Engineer: A binder has to cover a target's nonpolar surface while finding partners for the polar groups it cuts off from water. Here that problem is posed by a site of helices and loops on a hydrogenase maturation protease from Cyanophyceae.

The target sequence is: MFERSKILIIGYGNTLRGDDGVGYKIAEMIEQWNLDNITSIAVHQLTPDLADKIAQSDTVFFIDAIPIHDINTANIQIKTLSINEKINNLAHHNNPEQLLYLTAAIYQKFPIAYWILVPALNFNFSEEFSLITQNHVNLTLEKIKNMLSIK

The starting minibinder, 66 residues long, is: DDDEEREERDEFLERAVRVLAKEFGESEDDLYEIFMERGKDMSLSELIEFVIEIIKELRREKARRQ

Backbone model:
């Protein structure tokens, strides 16, 4: 008897700052898929209260924006995360590696974790996504579907 | 922006206190005092490392009592 993996999606970012909200929006779109094995959460930042949901999942995806300077080189990045004792200095971004470490420290759980970085061109105060960011939203959804074998 | 960073730090700390108090049976007030006293000048990244150190201490204390 097969059991389907429990998938957690955490999309984060400030929706009032244009393309900084791309992770939040993607999580909202994935929530609308209404799939029993997928829980999708949109938040403005990563906080410790997410650790219990992370601990209950088999796989977690963190969806975030990454600033770009060259439209012609904009690519979606997917990184496999591991628990690290030394935390890289990303002072302006919530760091999912820190939250994974916290989850392991509290609950002794180690889900498979991915960090999806969606190119963001426009961090101005705005609720509208740039055209290139909009295209990357669609590509991100397709990449996630492929990784999870969703038709 | 110093105000945005302070708000992110304060929210993280408030939620961390709540989680640890629940999971380890500790007083929220006691944990908050420790974090505010020892972590007042820490960046968010440093504060997270400090919280993890506290978790390790709480786990060692719990193991000793068993």
């Amino acid at each position: 008897m097969f059991e389907r993996s429990k998938i957690l999606i955490i999309g984060y970012g400030n929706t009032l700052r244009g393309d900084d909200g791309v992770g939040y929006k993607i999580a909202e779109m994935i929530e609308q898929w209404n799939l029993d094995n997928i829980t999708s959460i949109a938040v403005h930042q990563l906080t410790p209260d997410l650790a219990d949901k992370i601990a209950q999942s088999d796989t977690v995806f963190f969806i975030d924006a990454i600033p770009i300077h060259d439209i012609n080189t904009a690519n979606i990045q997917i990184k496999t995360l591991s628990i690290n004792e030394k935390i890289n200095n990303l002072a302006h971004h919530n760091n999912p590696e820190q939250l994974l470490y916290l989850t392991a420290a509290i609950y002794q759980k180690f889900p498979i974790a991915y960090w999806i970085l969606v190119p963001a061109l426009n961090f101005n105060f705005s609720e509208e996504f740039s055209l290139i960011t909009q295209n990357h939203v669609n590509l991100t959804l397709e990449k996630i579907k492929n990784m999870l074998s969703i038709k | 922006d110093d105000d945005e960073e302070r708000e992110e730090r304060d929210e993280f700390l408030e939620r961390a206190v709540r989680v640890l108090a629940k999971e380890f049976g500790e007083s929220e007030d006691d944990l908050y005092e420790i974090f505010m006293e020892r972590g007042k000048d820490m960046s968010l990244s440093e504060l997270i490392e400090f919280v993890i150190e506290i978790i390790k201490e709480l786990r060692r204390e719990k193991a000793r009592r068993q």

How is each variant judged?

Analyst: Against the baseline, meaning the best design so far. All structures and outcomes here are computed predictions, with no experimental check.

Engineer: What does E23L do?

Analyst: Binder Glu23, in helix 1, rests against target Ile106 and Tyr107 and hydrogen bonds to the tyrosine. Leucine brings a large predicted loss, and the binder cannot be placed with confidence. It can offer nonpolar contact but no hydrogen bond, so the polar tip of glutamate probably matters.

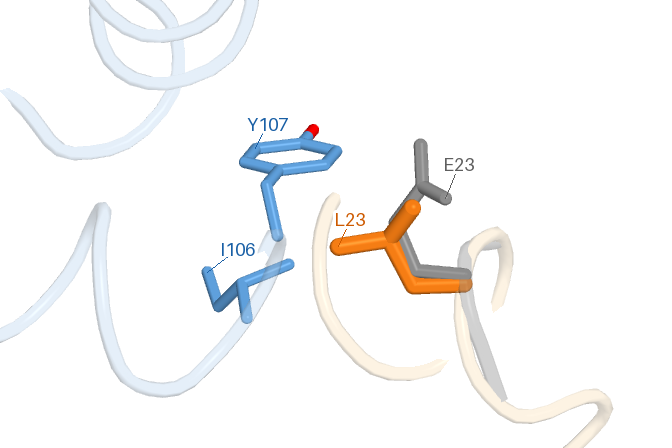
E23L is overlaid on the baseline pose, with the old side chain gray, the new one orange, and target Ile106 and Tyr107 blue. Here and below, any dashes link polar atoms that lie close in one sampled model; the description keeps to bonds found in a majority of the models.

Engineer: And R59H, in helix 3?

Analyst: Binder Arg59 hydrogen bonds to the backbone of target Ile106, and both touches and bonds to target Gln108. Predicted binding is essentially unchanged, so arginine stays. Histidine bonds to the backbone of target Ala105 and Ile106, which may be a fair exchange. Other contacts shift too, including the loss of a salt bridge from binder Glu4 to target Arg17.

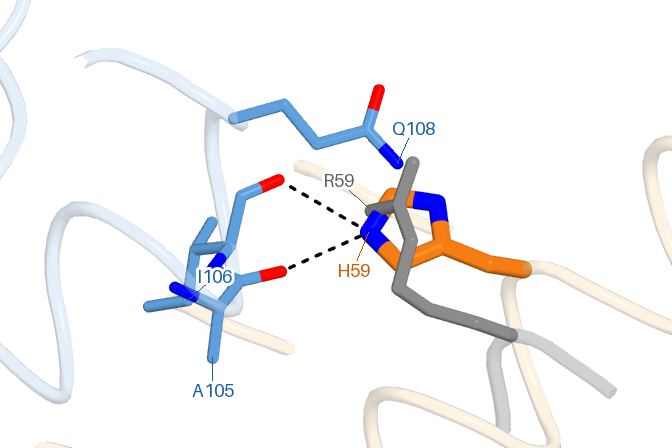
R59H is shown with target Ala105, Ile106 and Gln108.

Engineer: How about F12I?

Analyst: Binder Phe12, in helix 1, lies against target Pro48. The variant scores far below the baseline and has no reliable bound arrangement. Aromatic rings stack well on proline, and the shorter, branched isoleucine probably cannot supply that flat surface.

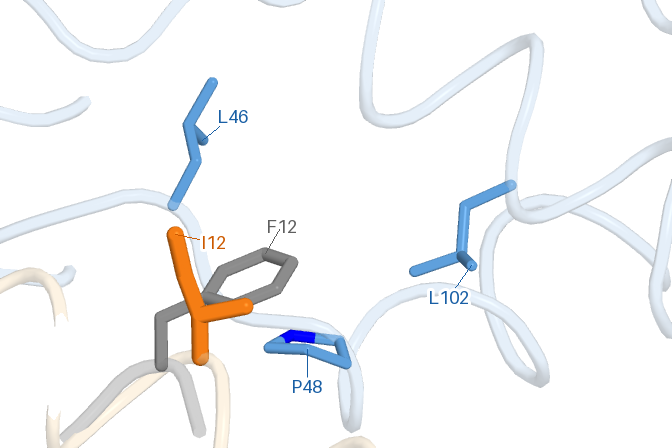
F12I is overlaid on the baseline pose beside target Leu46, Pro48 and Leu102.

Engineer: What happens with V19K?

Analyst: Binder Val19, further along helix 1, touches target Pro48 and Asp49. The modelled interaction gets much weaker, leaving the binder's position uncertain. Lysine could in principle pair with the aspartate, but burying a charge beside the proline likely costs more than it returns.

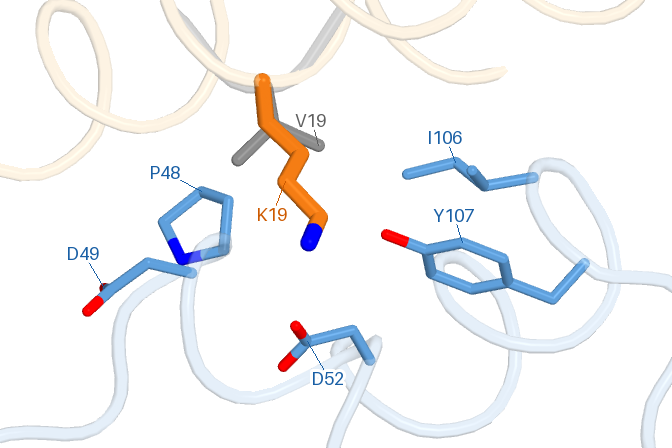
V19K is overlaid on the baseline pose near target Pro48, Asp49 and Asp52.

Engineer: What about E8Y?

Analyst: Binder Glu8, in helix 1, contacts only target Gln45. This edit is a predicted gain and enters the baseline. Tyrosine keeps that contact, reaches target His93 and Asn94, and hydrogen bonds to the backbone of target Leu46. A broad ring with a polar tip seems suited to bridging these loops, even though binder Glu11 gives up its bond to target Gln45.

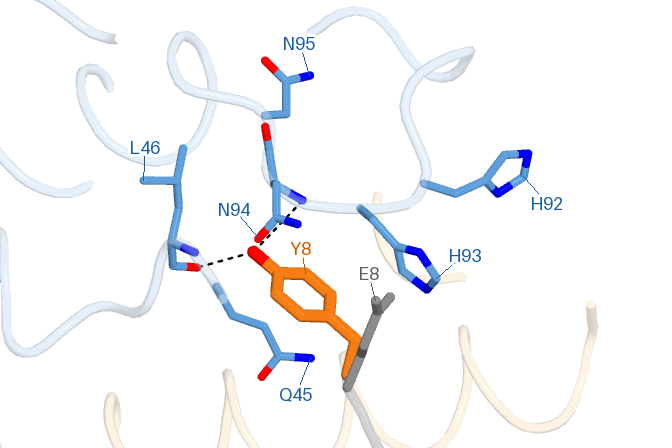
E8Y is shown among target Gln45, Leu46, His93 and Asn94.

Engineer: How does Y8T+S45T fare?

Analyst: Binder Tyr8 spans those loops, while binder Ser45, in helix 3, touches target Asn89. Predicted binding is sharply reduced, and no dependable placement emerges. Threonine is probably too short to stand in for tyrosine, though the effects of the two edits cannot be separated.

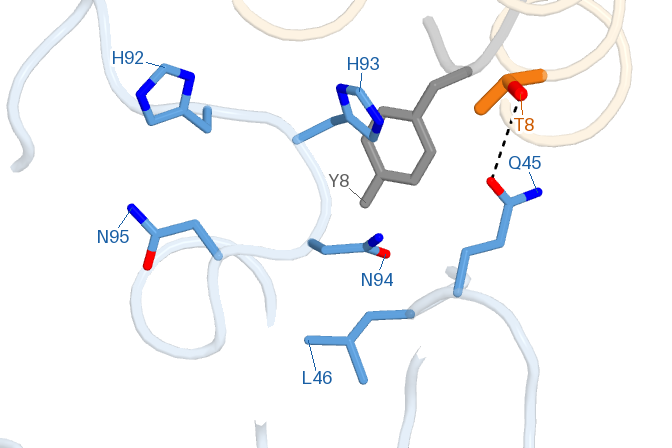
Y8T is shown with target Gln45, Leu46, His93 and Asn94.

Engineer: And Y8M alone?

Analyst: This replaces the ring that meets target Gln45, Leu46, His93 and Asn94. The variant is a poorer predicted binder. Methionine touches only Gln45, as glutamate did, and although binder Glu11 regains its hydrogen bond, binder Arg15 leaves target Pro48. A flexible nonpolar chain apparently cannot tie the loops together.

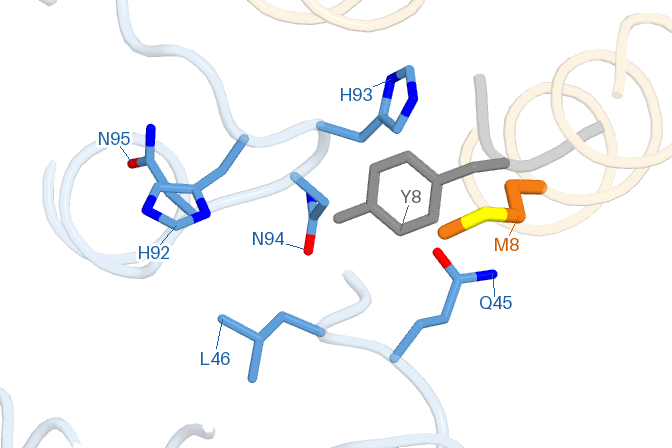
Y8M appears beside target Gln45, Leu46, His93 and Asn94.

Engineer: What comes of A16L+R59H?

Analyst: Binder Ala16, in helix 1, touches target Pro48, and binder Arg59 bonds to target Ile106 and Gln108. The modelled interaction gets stronger, and both edits are carried forward. Leu16 reaches target Leu102 as well as Pro48, while His59 bonds to the backbone of target Ala105 and Ile106. Binder Ile48 also gains target Leu102, and binder Glu4 meets target His93.

Since R59H alone made little difference on an earlier baseline, fuller nonpolar packing by leucine is the likelier cause. A16L is not seen alone, however, so the two may cooperate.

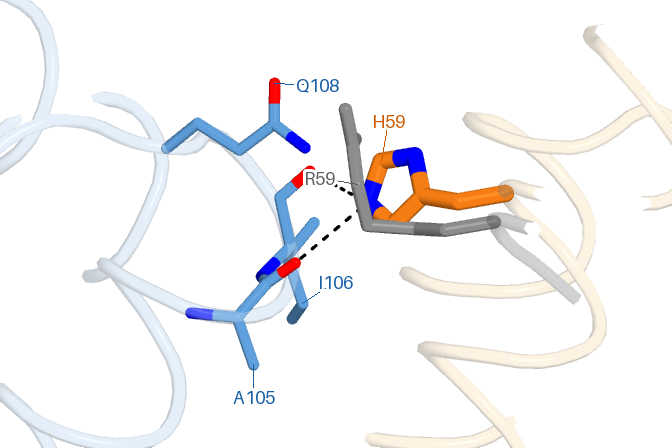
R59H appears alongside target Ala105, Ile106 and Gln108.

Engineer: Where does L20F+S45D land?

Analyst: Binder Leu20, in helix 1, sits against target Ile106, and binder Ser45 now hydrogen bonds to target Gln98. The pair scores below the baseline. Aspartate keeps that bond, but phenylalanine finds no lasting contact, and binder Tyr8 loses its bond to target Leu46. The ring may fit badly, or the added charge may be costly to bury.

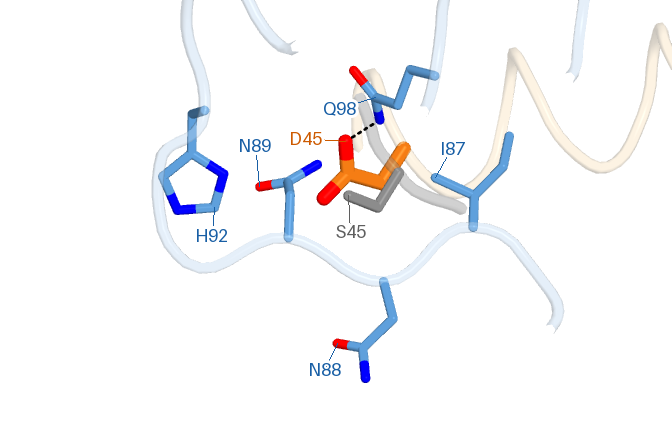
S45D is shown near target Asn89, His92 and Gln98.

Engineer: What is the result of E4L+F12H?

Analyst: Binder Glu4, early in helix 1, touches target His93, and binder Phe12 now covers target Thr47, Pro48 and Leu102. The result is a predicted loss. Leu4 makes no consistent contact, and His12 keeps Thr47 and Pro48 but misses Leu102. Binder Ile48 loses that leucine too, and binder Tyr8 loses its bonds to the target backbone. A smaller, more polar ring plausibly suits this patch less well, although E4L may share the blame.

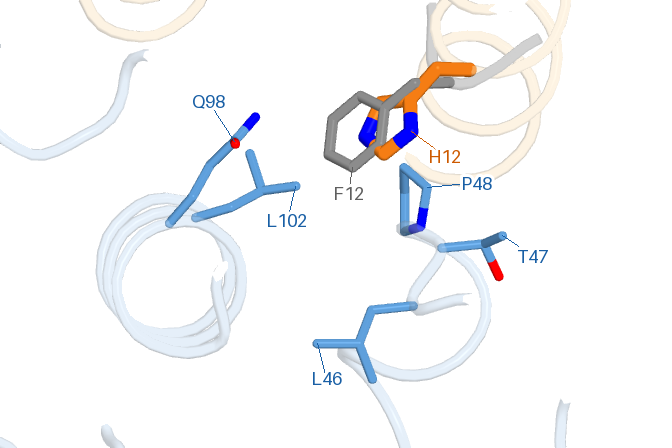
F12H is shown with target Thr47, Pro48 and Leu102.

Engineer: And F12Y?

Analyst: It starts from the same phenylalanine on target Thr47, Pro48 and Leu102. The variant scores about level with the baseline, which keeps Phe12. Tyrosine holds Pro48 and Leu102, though the Thr47 contact goes, as does the bond from binder Tyr8 to target Leu46. Taken with isoleucine and histidine, this suggests that the position needs a six-membered aromatic ring and tolerates a hydroxyl.

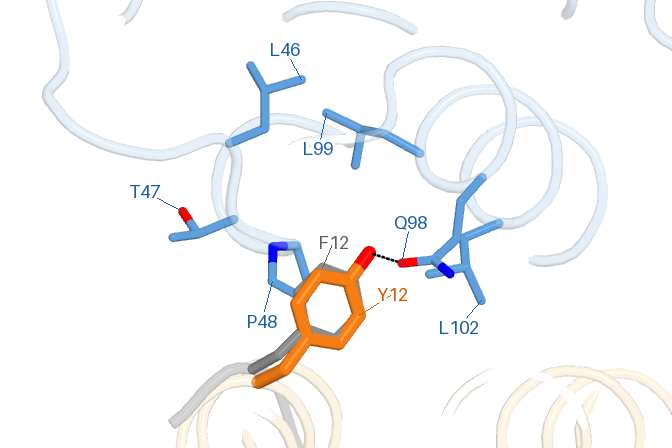
F12Y appears among target Thr47, Pro48, Gln98 and Leu102.

Engineer: What does E11D+E49D change?

Analyst: Binder Glu11 only grazes target Gln45, and binder Glu49, in helix 3, just brushes target Ile87. There is no clear predicted gain or loss, and neither edit is kept. Binder Asp11 remains marginal, while binder Asp49 has no stable partner. Shortening side chains that hardly reach the target probably removes little.

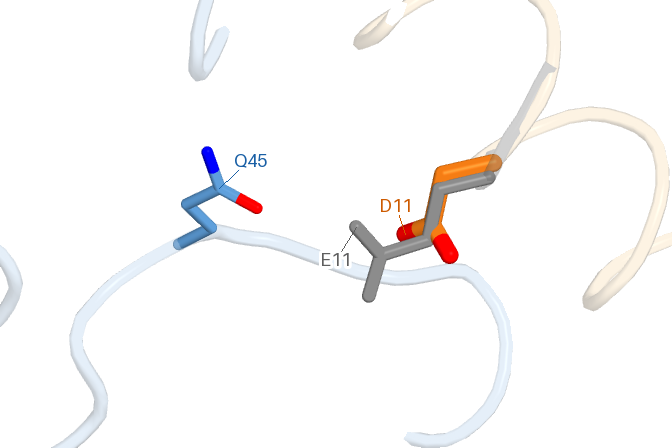
E11D is shown beside target Gln45.

Engineer: And E49D by itself?

Analyst: Binder Glu49 again has just its glancing contact with target Ile87. The modelled interaction is about as strong as before, so the baseline stands. That contact disappears, along with one between binder Ile52 and target Leu102, and binder position 49 again looks peripheral.

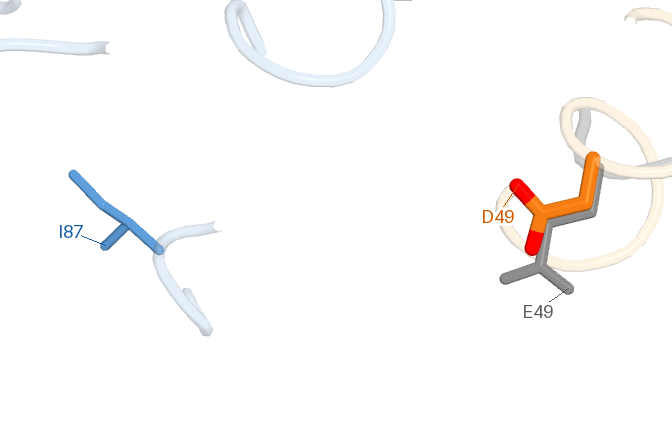
E49D is shown beside target Ile87.

Engineer: How about Y8E+F24P?

Analyst: Binder Tyr8 now lies against target Gln45 and His93 and bonds to the backbone of target Leu46 and Asn94. Binder Phe24, late in helix 1, scarcely reaches target Ile106. This is a far poorer predicted binder, with no trustworthy docked position. Restoring glutamate presumably undoes the loop bridge, and proline, which lacks a backbone amide hydrogen, may distort the helix. Either or both could be responsible.

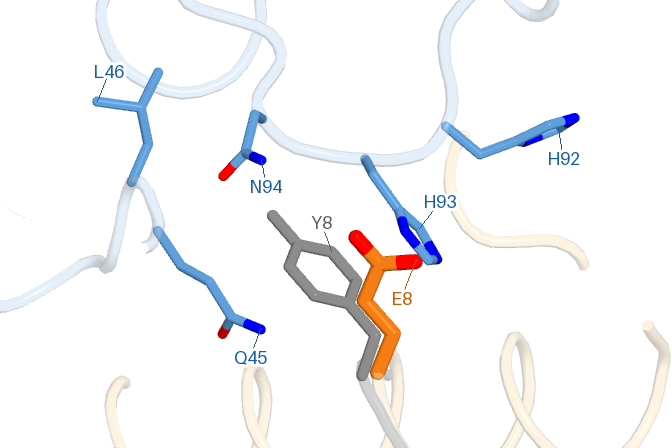
Y8E is overlaid on the baseline pose with target Gln45, Leu46, His93 and Asn94.

Engineer: What does E5N do?

Analyst: Binder Glu5, in helix 1, touches target His92 and His93 and hydrogen bonds to the latter. Predicted binding holds roughly steady, and glutamate stays. Asparagine loses the packing but keeps the bond, suggesting that a neutral polar group can serve here.

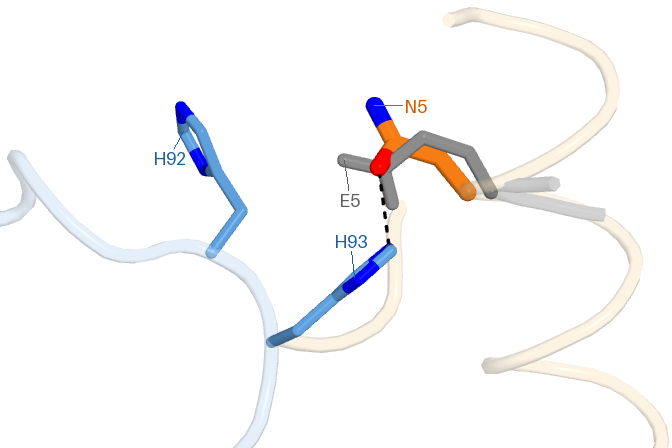
E5N is shown with target His92 and His93.

Engineer: And E4D?

Analyst: Binder Glu4 leans on target His93. The variant scores about the same as the baseline and is not adopted. The shorter aspartate only skims the histidine, so that contact probably contributes little.

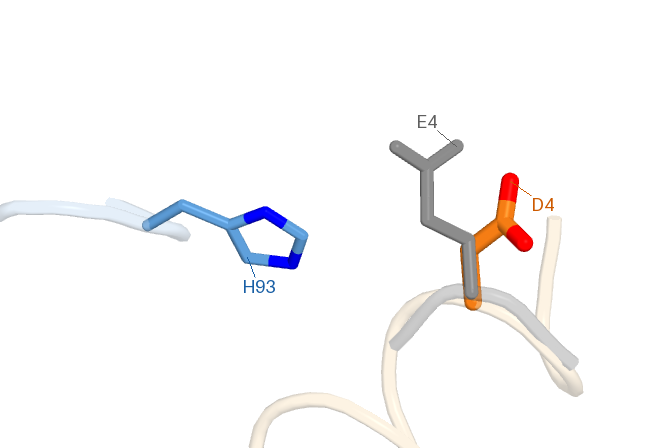
E4D is shown next to target His93.

Engineer: Which design is best overall?

Analyst: The one carrying E8Y+A16L+R59H. Its predicted binding is greatly improved over the start, and its interface is modelled with confidence.

Its sequence is: DDDEEREYRDEFLERLVRVLAKEFGESEDDLYEIFMERGKDMSLSELIEFVIEIIKELHREKARRQ

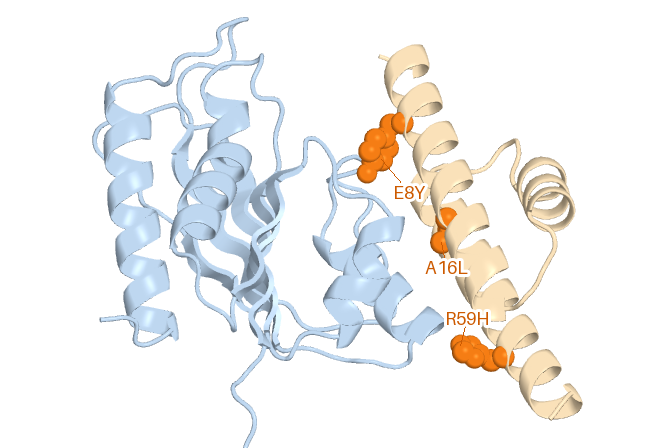
The whole final complex shows the target in pale blue and the binder in pale orange, with side chains that differ from the start as orange spheres.

Engineer: So what does this target want from a binder?

Analyst: The predictions favor a nonpolar center over target Pro48 and Leu102, built from phenylalanine or tyrosine at binder position 12, leucine at 16 and valine at 19. On either side they favor hydrogen bonding, with binder Tyr8 bridging the loops around target Leu46 and Asn94, and binder Glu23 meeting target Tyr107.

Binder Leu20, Ile48, Ile52 and Ile55 cover the target helix from Gln98 to Ile106, though no edit probes the isoleucines. Histidine or arginine at binder position 59 can bond to the backbone near that helix's end. Binder positions 4, 5, 11 and 49 accept shorter polar residues with little predicted change.

The predictions argue against a nonaromatic residue at binder position 8, isoleucine at 12, lysine at 19 and leucine at 23. Histidine at 12, phenylalanine at 20 and proline at 24 also look unfavorable, with less certainty because each appears only alongside another edit.